# Shaping a minibinder against an FCD domain

The binder covered a mostly helical surface of an FCD domain-containing protein from Micrococcaceae, where positively charged arginines lay among hydrophobic and polar side chains. All structures and binding outcomes here came from computation, not measurement.

Target sequence: MRRRLAIETYAAVQIDTQEETLTGLQSIVDQMRRAADVGVLQDVNELDLKFHELLVRSADSTHALQIWNNVQPRIRMQIYKLSARHSAIQDIPQEHQELVDAFRSNDKELIKERVKDHIIGSAQRLLSKENDSA

Starting binder, 88 residues: GKEEAKKALENKLLNYGNKYIALIKEQPDYLAEEAREALEDPEYFAEDLLDDIYDYYAEQDKGILTKEDAKEVFEKAKAKVVELSKKL

Structure prediction before any mutation:
């Protein structure tokens, strides 16, 4: 996931105060929350992927998007694997709300830390739990 | 067949590797750390890079390619990416 981290961090620190992008990301989080409320995990997972795709598109870099798209099948597999390990399906939209809040802060060091925690840290914690998530 | 699956896997790995190296060259300020790591340890950089997609695409061919066949293709692609990364 190192390339995913590099590409998404590159996009996130350039998000600037692009209100249109931030509104689009928030809309996806709101949709994730609604899907989580009715228990449709597949919809949460597909919206998770769309969130990160929109983030990368906001960097307006053809090569960055091409690299991200090449790793997308692995990203999708990881999203599906990890979503089943959450204690509550609502944790997934909440994690993405925290990213949007960080992006709105325009604090580049905070943004880098939160993207790294989201992609690497949360995955490591979920995989190390050995819980039977349902 | 088998030879077609080997070529397809190799092409997927090389296209990915080439595109990332091209991105580093286009974004030298934002990806300076990536460039530095590639120059300091090109073998590790190339292996870590191709590992991004290798398991996924090797899994799709496992009915056609043995593990030994897929590893041979990976090492061949890695060697080519190593040569490219040395020029960053």
């Amino acid at each position: 996931m190192r390339r995913r981290l590099a590409i998404e961090t590159y996009a996130a620190v350039q998000i600037d105060t692009q209100e249109e992008t931030l509104t689009g990301l928030q809309s996806i989080v709101d949709q994730m929350r609604r899907a989580a409320d009715v228990g449709v995990l597949q919809d949460v997972n597909e919206l998770d992927l769309k969130f990160h795709e929109l983030l990368v598109r906001s960097a307006d870099s053809t090569h960055a998007l091409q690299i991200w798209n090449n790793v997308q099948p692995r990203i999708r597999m990881q999203i599906y694997k990890l979503s089943a390990r959450h204690s509550a399906i609502q944790d997934i939209p909440q994690e993405h709300q925290e990213l949007v809040d960080a992006f709105r802060s325009n604090d580049k060091e905070l943004i880098k830390e939160r993207v790294k925690d989201h992609i690497i840290g949360s995955a490591q914690r979920l995989l190390s739990k050995e819980n039977d998530s349902a | 067949g088998k030879e077609e699956a080997k070529k397809a896997l190799e092409n997927k790995l090389l296209n990915y590797g080439n595109k990332y190296i091209a991105l580093i060259k286009e974004q030298p300020d934002y990806l300076a750390e990536e460039a530095r790591e590639a120059l300091e340890d090109p073998e590790y950089f190339a292996e870590d890079l191709l590992d991004d997609i290798y398991d996924y695409y090797a899994e799709q061919d496992k009915g056609i390619l043995t593990k030994e066949d897929a590893k041979e293709v990976f090492e061949k692609a890695k060697a080519k990416v190593v040569e490219l990364s040395k020029k960053l």

Each step changed the template, meaning the best binder so far, and was compared with it. Three-letter names denote target residues unless marked as the binder's.

## Step 1

Lysine 19 to alanine, in helix 1, came with aspartate 29 to glutamate, in the following loop. The lysine had rested against Ile67; the aspartate had no steady contact.

The modelled interface improved greatly, and this design became the template. Alanine met Gln66, while glutamate stayed off the target. Removing a charge beside hydrophobic Ile67 plausibly helped, though neither change was tested alone.

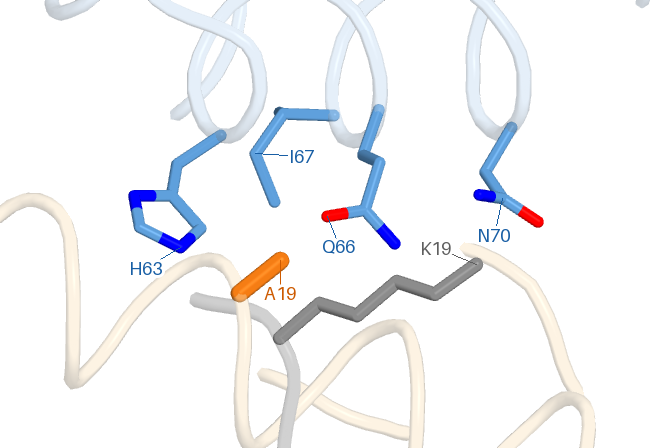
Lysine 19 to alanine near His63, Gln66 and Ile67, with the old side chain gray, the new orange and the target blue. In every panel, a dashed line is a polar contact in that particular model; only those that persist from model to model count as bonds in the text.

## Step 2

Glutamate 26 to leucine replaced helix 1's hydrogen-bond partner for His63. Leucine 31 to valine and tyrosine 57 to tryptophan altered residues that grazed Ala6 and Asn70, respectively.

The result was a predicted loss. All three new side chains made only faint contact, and the missing hydrogen bond was the likeliest cause.

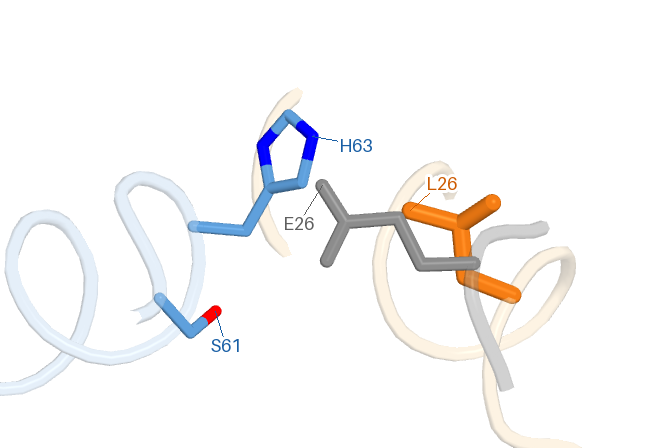
Glutamate 26 to leucine near Ser61 and His63.

## Step 3

Alanine 22 to serine altered a neighbor of His63. In helix 3, isoleucine 53 to phenylalanine and tyrosine 56 to phenylalanine altered contacts with Asn70 and Pro73.

These changes were predicted to destabilize the complex severely. Those contacts survived, and position 56 added Arg74 and Met77, leaving the loss unexplained.

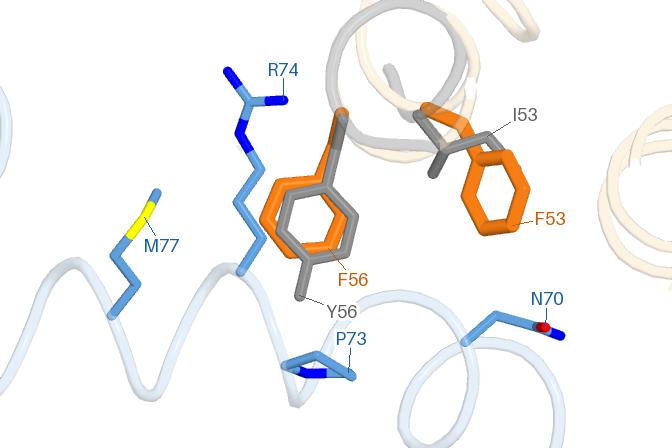
Tyrosine 56 and isoleucine 53 to phenylalanine near Asn70 and Pro73, with the old binder overlaid on the new pose.

## Step 4

Tyrosine 20 to arginine replaced a ring touching Arg3 and Ile67. Glutamate 37 to lysine and aspartate 48 to tryptophan replaced acids paired with Arg2 and Arg3, respectively.

The modelled interface deteriorated sharply, and the binder could not be placed reliably. Added positive charge facing the arginines probably contributed.

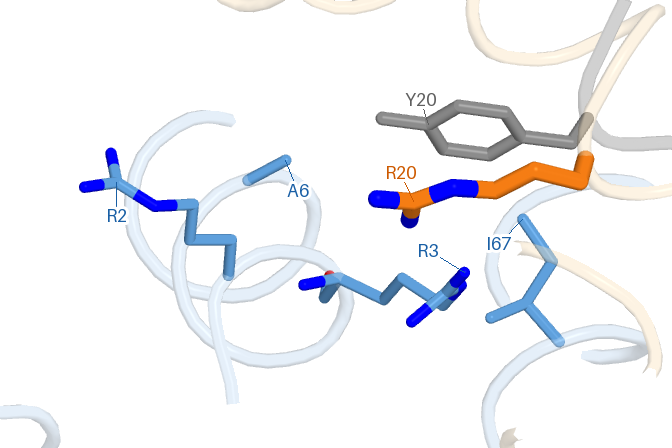
Tyrosine 20 to arginine near Arg3 and Ile67.

## Step 5

Tyrosine 30 to asparagine replaced a loop residue that lay against Thr9 and Tyr10 and hydrogen-bonded to the latter's backbone. Leucine 49 to proline altered a contact with Arg3.

A large predicted loss followed. Asparagine merely brushed Val13, while proline still touched Arg3 but may have distorted helix 3.

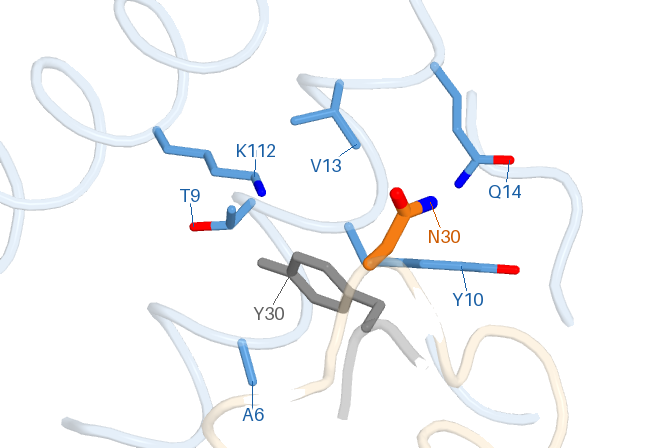
Tyrosine 30 to asparagine near Thr9, Tyr10 and Val13.

## Step 6

Asparagine 15 to histidine and leucine 49 to arginine changed residues that skimmed Gln66 and leaned on Arg3, respectively.

The pair was predicted to be strongly deleterious. Position 15 gained a backbone hydrogen bond with Gln66, but the new arginine sat close to Arg3, suggesting repulsion.

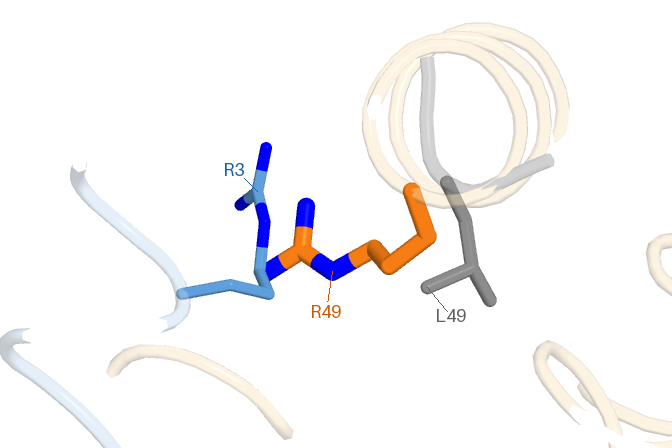
Leucine 49 to arginine beside Arg3.

## Step 7

Alanine 19 to tyrosine enlarged a contact with Gln66, and glutamate 34 to aspartate shortened a helix 2 acid paired with Arg2.

The changes were predicted to be neutral, so the template stayed. Tyrosine reached Gln66 and Ile67, suggesting that position 19 need not be small. Aspartate lost the salt bridge, but the binder's Asp48 picked up Arg2, perhaps compensating.

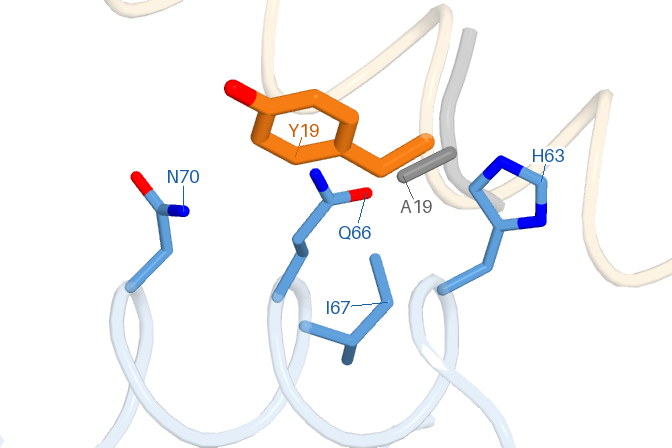
Alanine 19 to tyrosine near Gln66 and Ile67.

## Step 8

Tyrosine 16 to serine replaced a ring spanning Ile67, Asn70 and Val71. With it came tyrosine 30 to lysine, beside Thr9 and Tyr10, and glutamate 34 to aspartate, opposite Arg2.

Together they were predicted to diminish binding greatly. Lysine touched Tyr10 and hydrogen-bonded to Gln14, and aspartate paired with Arg3. Serine hardly reached the target, so lost packing was a likely cause.

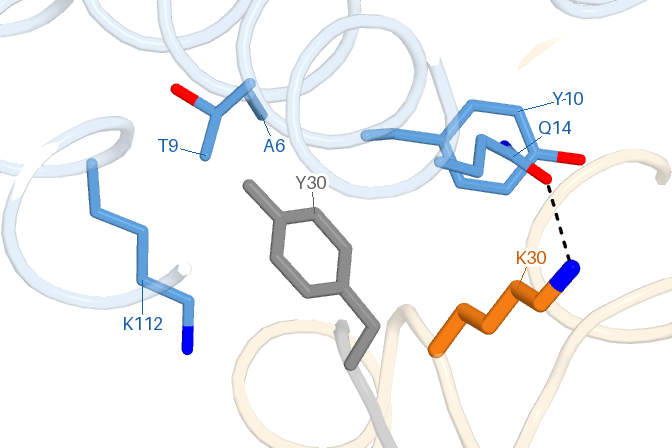
Tyrosine 30 to lysine near Tyr10 and Gln14.

## Step 9

Glutamine 27 to tyrosine changed a loop residue hydrogen-bonded to Tyr10. Glutamate 37 to tryptophan and aspartate 48 to tyrosine replaced the acids facing Arg2 and Arg3.

The predicted loss was large. Position 27 kept its hydrogen bond and the other rings still met the arginines, but neutral rings could not form salt bridges, which probably mattered.

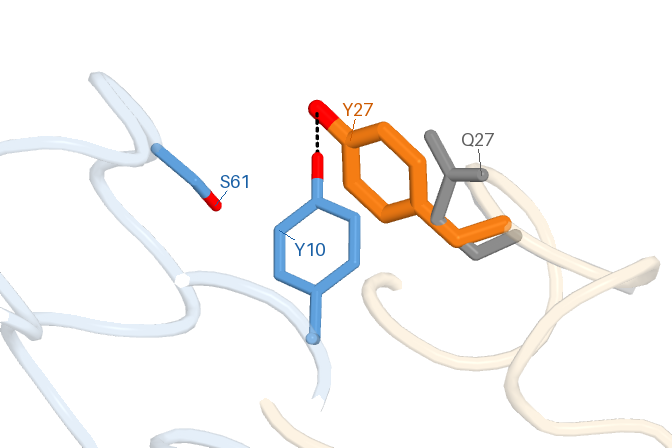
Glutamine 27 to tyrosine near Tyr10 and Ser61.

## Step 10

Alanine 19 to glycine trimmed the contact with Gln66, and aspartate 48 to asparagine neutralized a partner of Arg3.

Predicted binding was essentially unchanged, and the template stood. Glycine made only glancing contacts, though the binder's Asn15 gained hydrogen bonds with Gln66 and Asn70. The new asparagine hydrogen-bonded to Arg3, apparently an adequate substitute for the salt bridge.

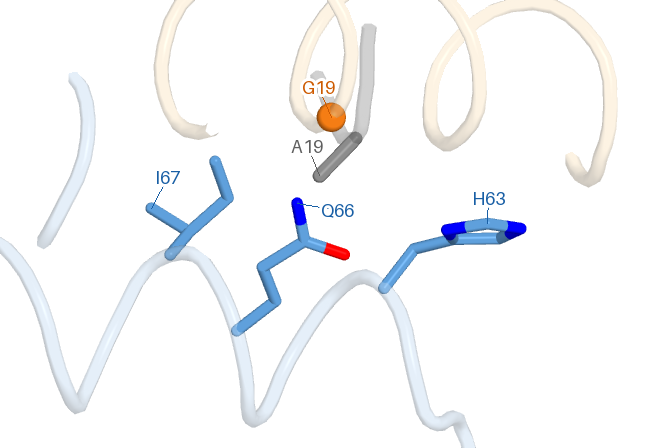
Alanine 19 to glycine near His63, Gln66 and Ile67.

## Step 11

Tyrosine 16 to valine shrank the residue covering Ile67, Asn70 and Val71. Glutamate 26 to asparagine and glutamate 37 to arginine replaced partners of His63 and Arg2.

The modelled interface deteriorated badly. Valine retained only Asn70, asparagine lost the hydrogen bond, and arginine brought positive charge near Arg2 and Arg3. Any of these could have hurt.

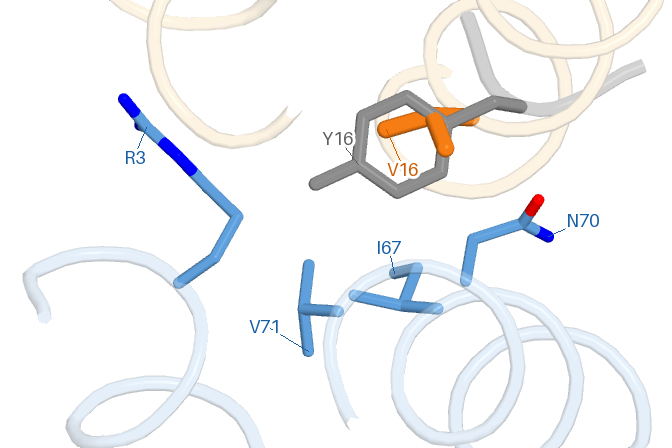
Tyrosine 16 to valine near Ile67, Asn70 and Val71.

## Step 12

Tyrosine 20 to tryptophan enlarged the ring against Arg3 and Ile67. Glutamine 27 to alanine and tyrosine 30 to leucine replaced loop residues hydrogen-bonded to Tyr10.

This was a clear predicted gain, and the design became the template. Tryptophan kept both partners, alanine touched Tyr10, and leucine spanned Tyr10, Val13 and Gln14. The binder's Leu23 also reached Tyr10 and Ile67. Broader hydrophobic packing seemingly outweighed the lost hydrogen bonds, though no change was isolated.

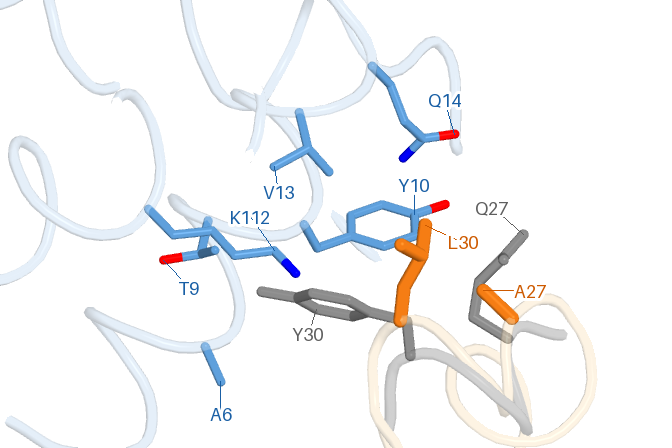
Tyrosine 30 to leucine and glutamine 27 to alanine near Tyr10, Val13 and Gln14.

## Step 13

Alanine 22 to arginine altered the contact with His63. Leucine 49 to lysine and aspartate 52 to asparagine changed residues touching Arg3, the latter through a salt bridge.

The combination was predicted to destabilize the complex greatly. Arginine still met His63, but the salt bridge vanished and lysine approached Arg2 and Arg3, again suggesting repulsion.

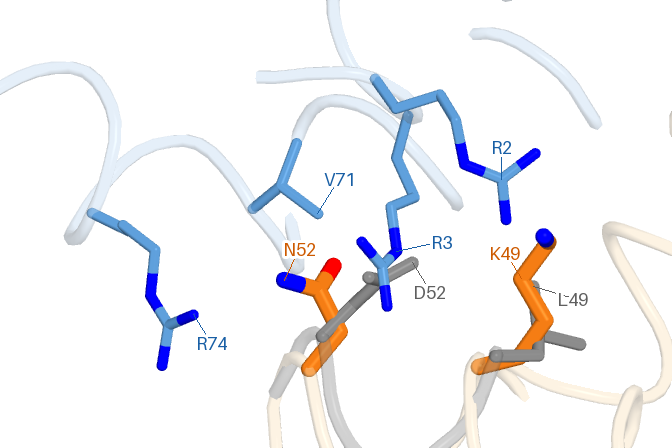
Aspartate 52 to asparagine and leucine 49 to lysine near Arg2, Arg3 and Arg74.

## Step 14

Tryptophan 20 to valine replaced the ring against Arg3 and Ile67, alongside alanine 22 to threonine beside His63.

A steep predicted loss resulted. Threonine kept His63, but valine lost Arg3 and neighboring helix 1 contacts fell away. Position 20 probably needed more bulk, and these β-branched residues may also have weakened the helix.

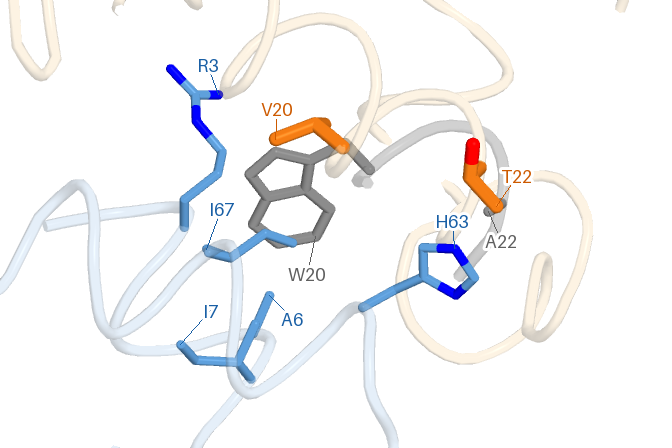
Tryptophan 20 to valine and alanine 22 to threonine near Arg3, His63 and Ile67.

## Step 15

Leucine 23 to isoleucine reshaped a residue nestled among Tyr10, His63, Ala64 and Ile67. Isoleucine 53 to tryptophan and tyrosine 57 to glutamine changed partners of Asn70.

The set was predicted to be deleterious. Tryptophan kept Asn70, but glutamine left the target, position 23 lost Ile67, and the binder's Asp52 lost Arg3. The latter two losses may have mattered most.

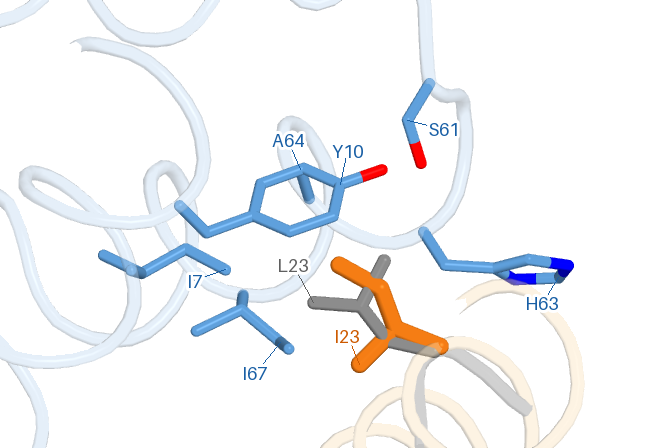
Leucine 23 to isoleucine near Tyr10, His63, Ala64 and Ile67.

## Step 16

Leucine 23 to phenylalanine and alanine 27 to tryptophan enlarged residues that both touched Tyr10.

They were predicted to diminish binding sharply. Both rings met Tyr10, but position 23 traded His63 for Ile7, and the binder's Glu26 shifted its hydrogen bond from His63 to Ser61. Crowding was a plausible cause.

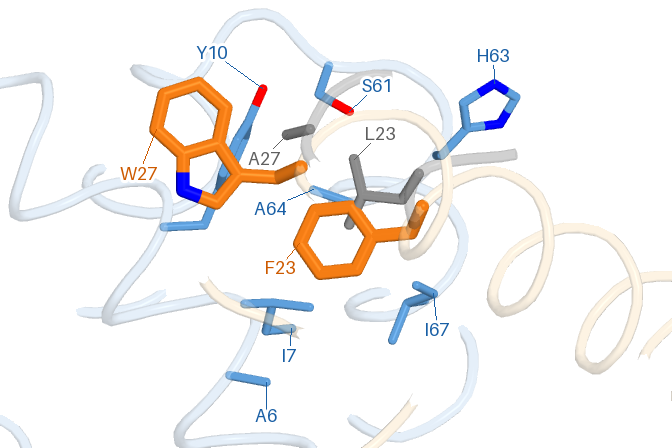
Leucine 23 to phenylalanine and alanine 27 to tryptophan near Ile7, Tyr10 and His63.

## Step 17

Aspartate 48 to glutamine replaced an acid paired with Arg2 and Arg3. Tyrosine 57 to leucine replaced a residue hydrogen-bonded to the backbone of Asn70.

The predicted effect was neutral, and the template remained. Position 48 was left with a backbone hydrogen bond to Arg3, and leucine made no steady contact, so the lost interactions appeared dispensable.

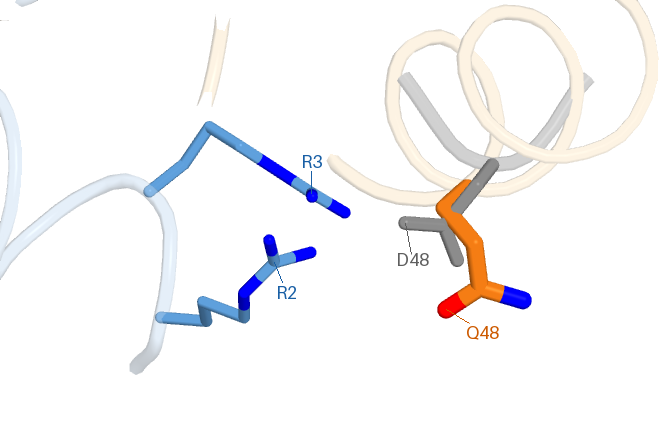
Aspartate 48 to glutamine near Arg2 and Arg3.

## What the predictions favored

The best design came from step 12 and carried Ala19, Glu29, Trp20, Ala27 and Leu30 as its changes. It had a confidently modelled interface and was predicted to bind far better than the starting binder.

Final binder: GKEEAKKALENKLLNYGNAWIALIKEAPELLAEEAREALEDPEYFAEDLLDDIYDYYAEQDKGILTKEDAKEVFEKAKAKVVELSKKL

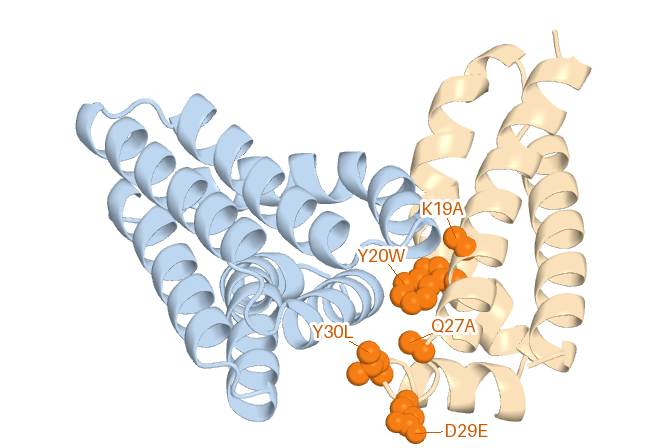
The final complex, with the target pale blue, the binder pale orange and changed side chains as orange spheres.

Because changes came in groups, preferences at single positions remained inferences. The predictions favored a hydrophobic center: large aromatics at binder positions 16 and 20 against Ile67, leucines at 23 and 30 around Tyr10, and alanine at 27. Binder Glu26 supplied a hydrogen bond to His63, while binder Glu37 and Asp52 met the charges of Arg2 and Arg3.

Position 19 accepted alanine, glycine or tyrosine in place of lysine, 48 tolerated neutral amides, and 57 tolerated leucine. Designs fared worse in the predictions when they shrank 16 or 20, enlarged 22, placed rings at 23, 27, 48 or 53, or brought positive charge toward Arg2 and Arg3 from 20, 37 or 49.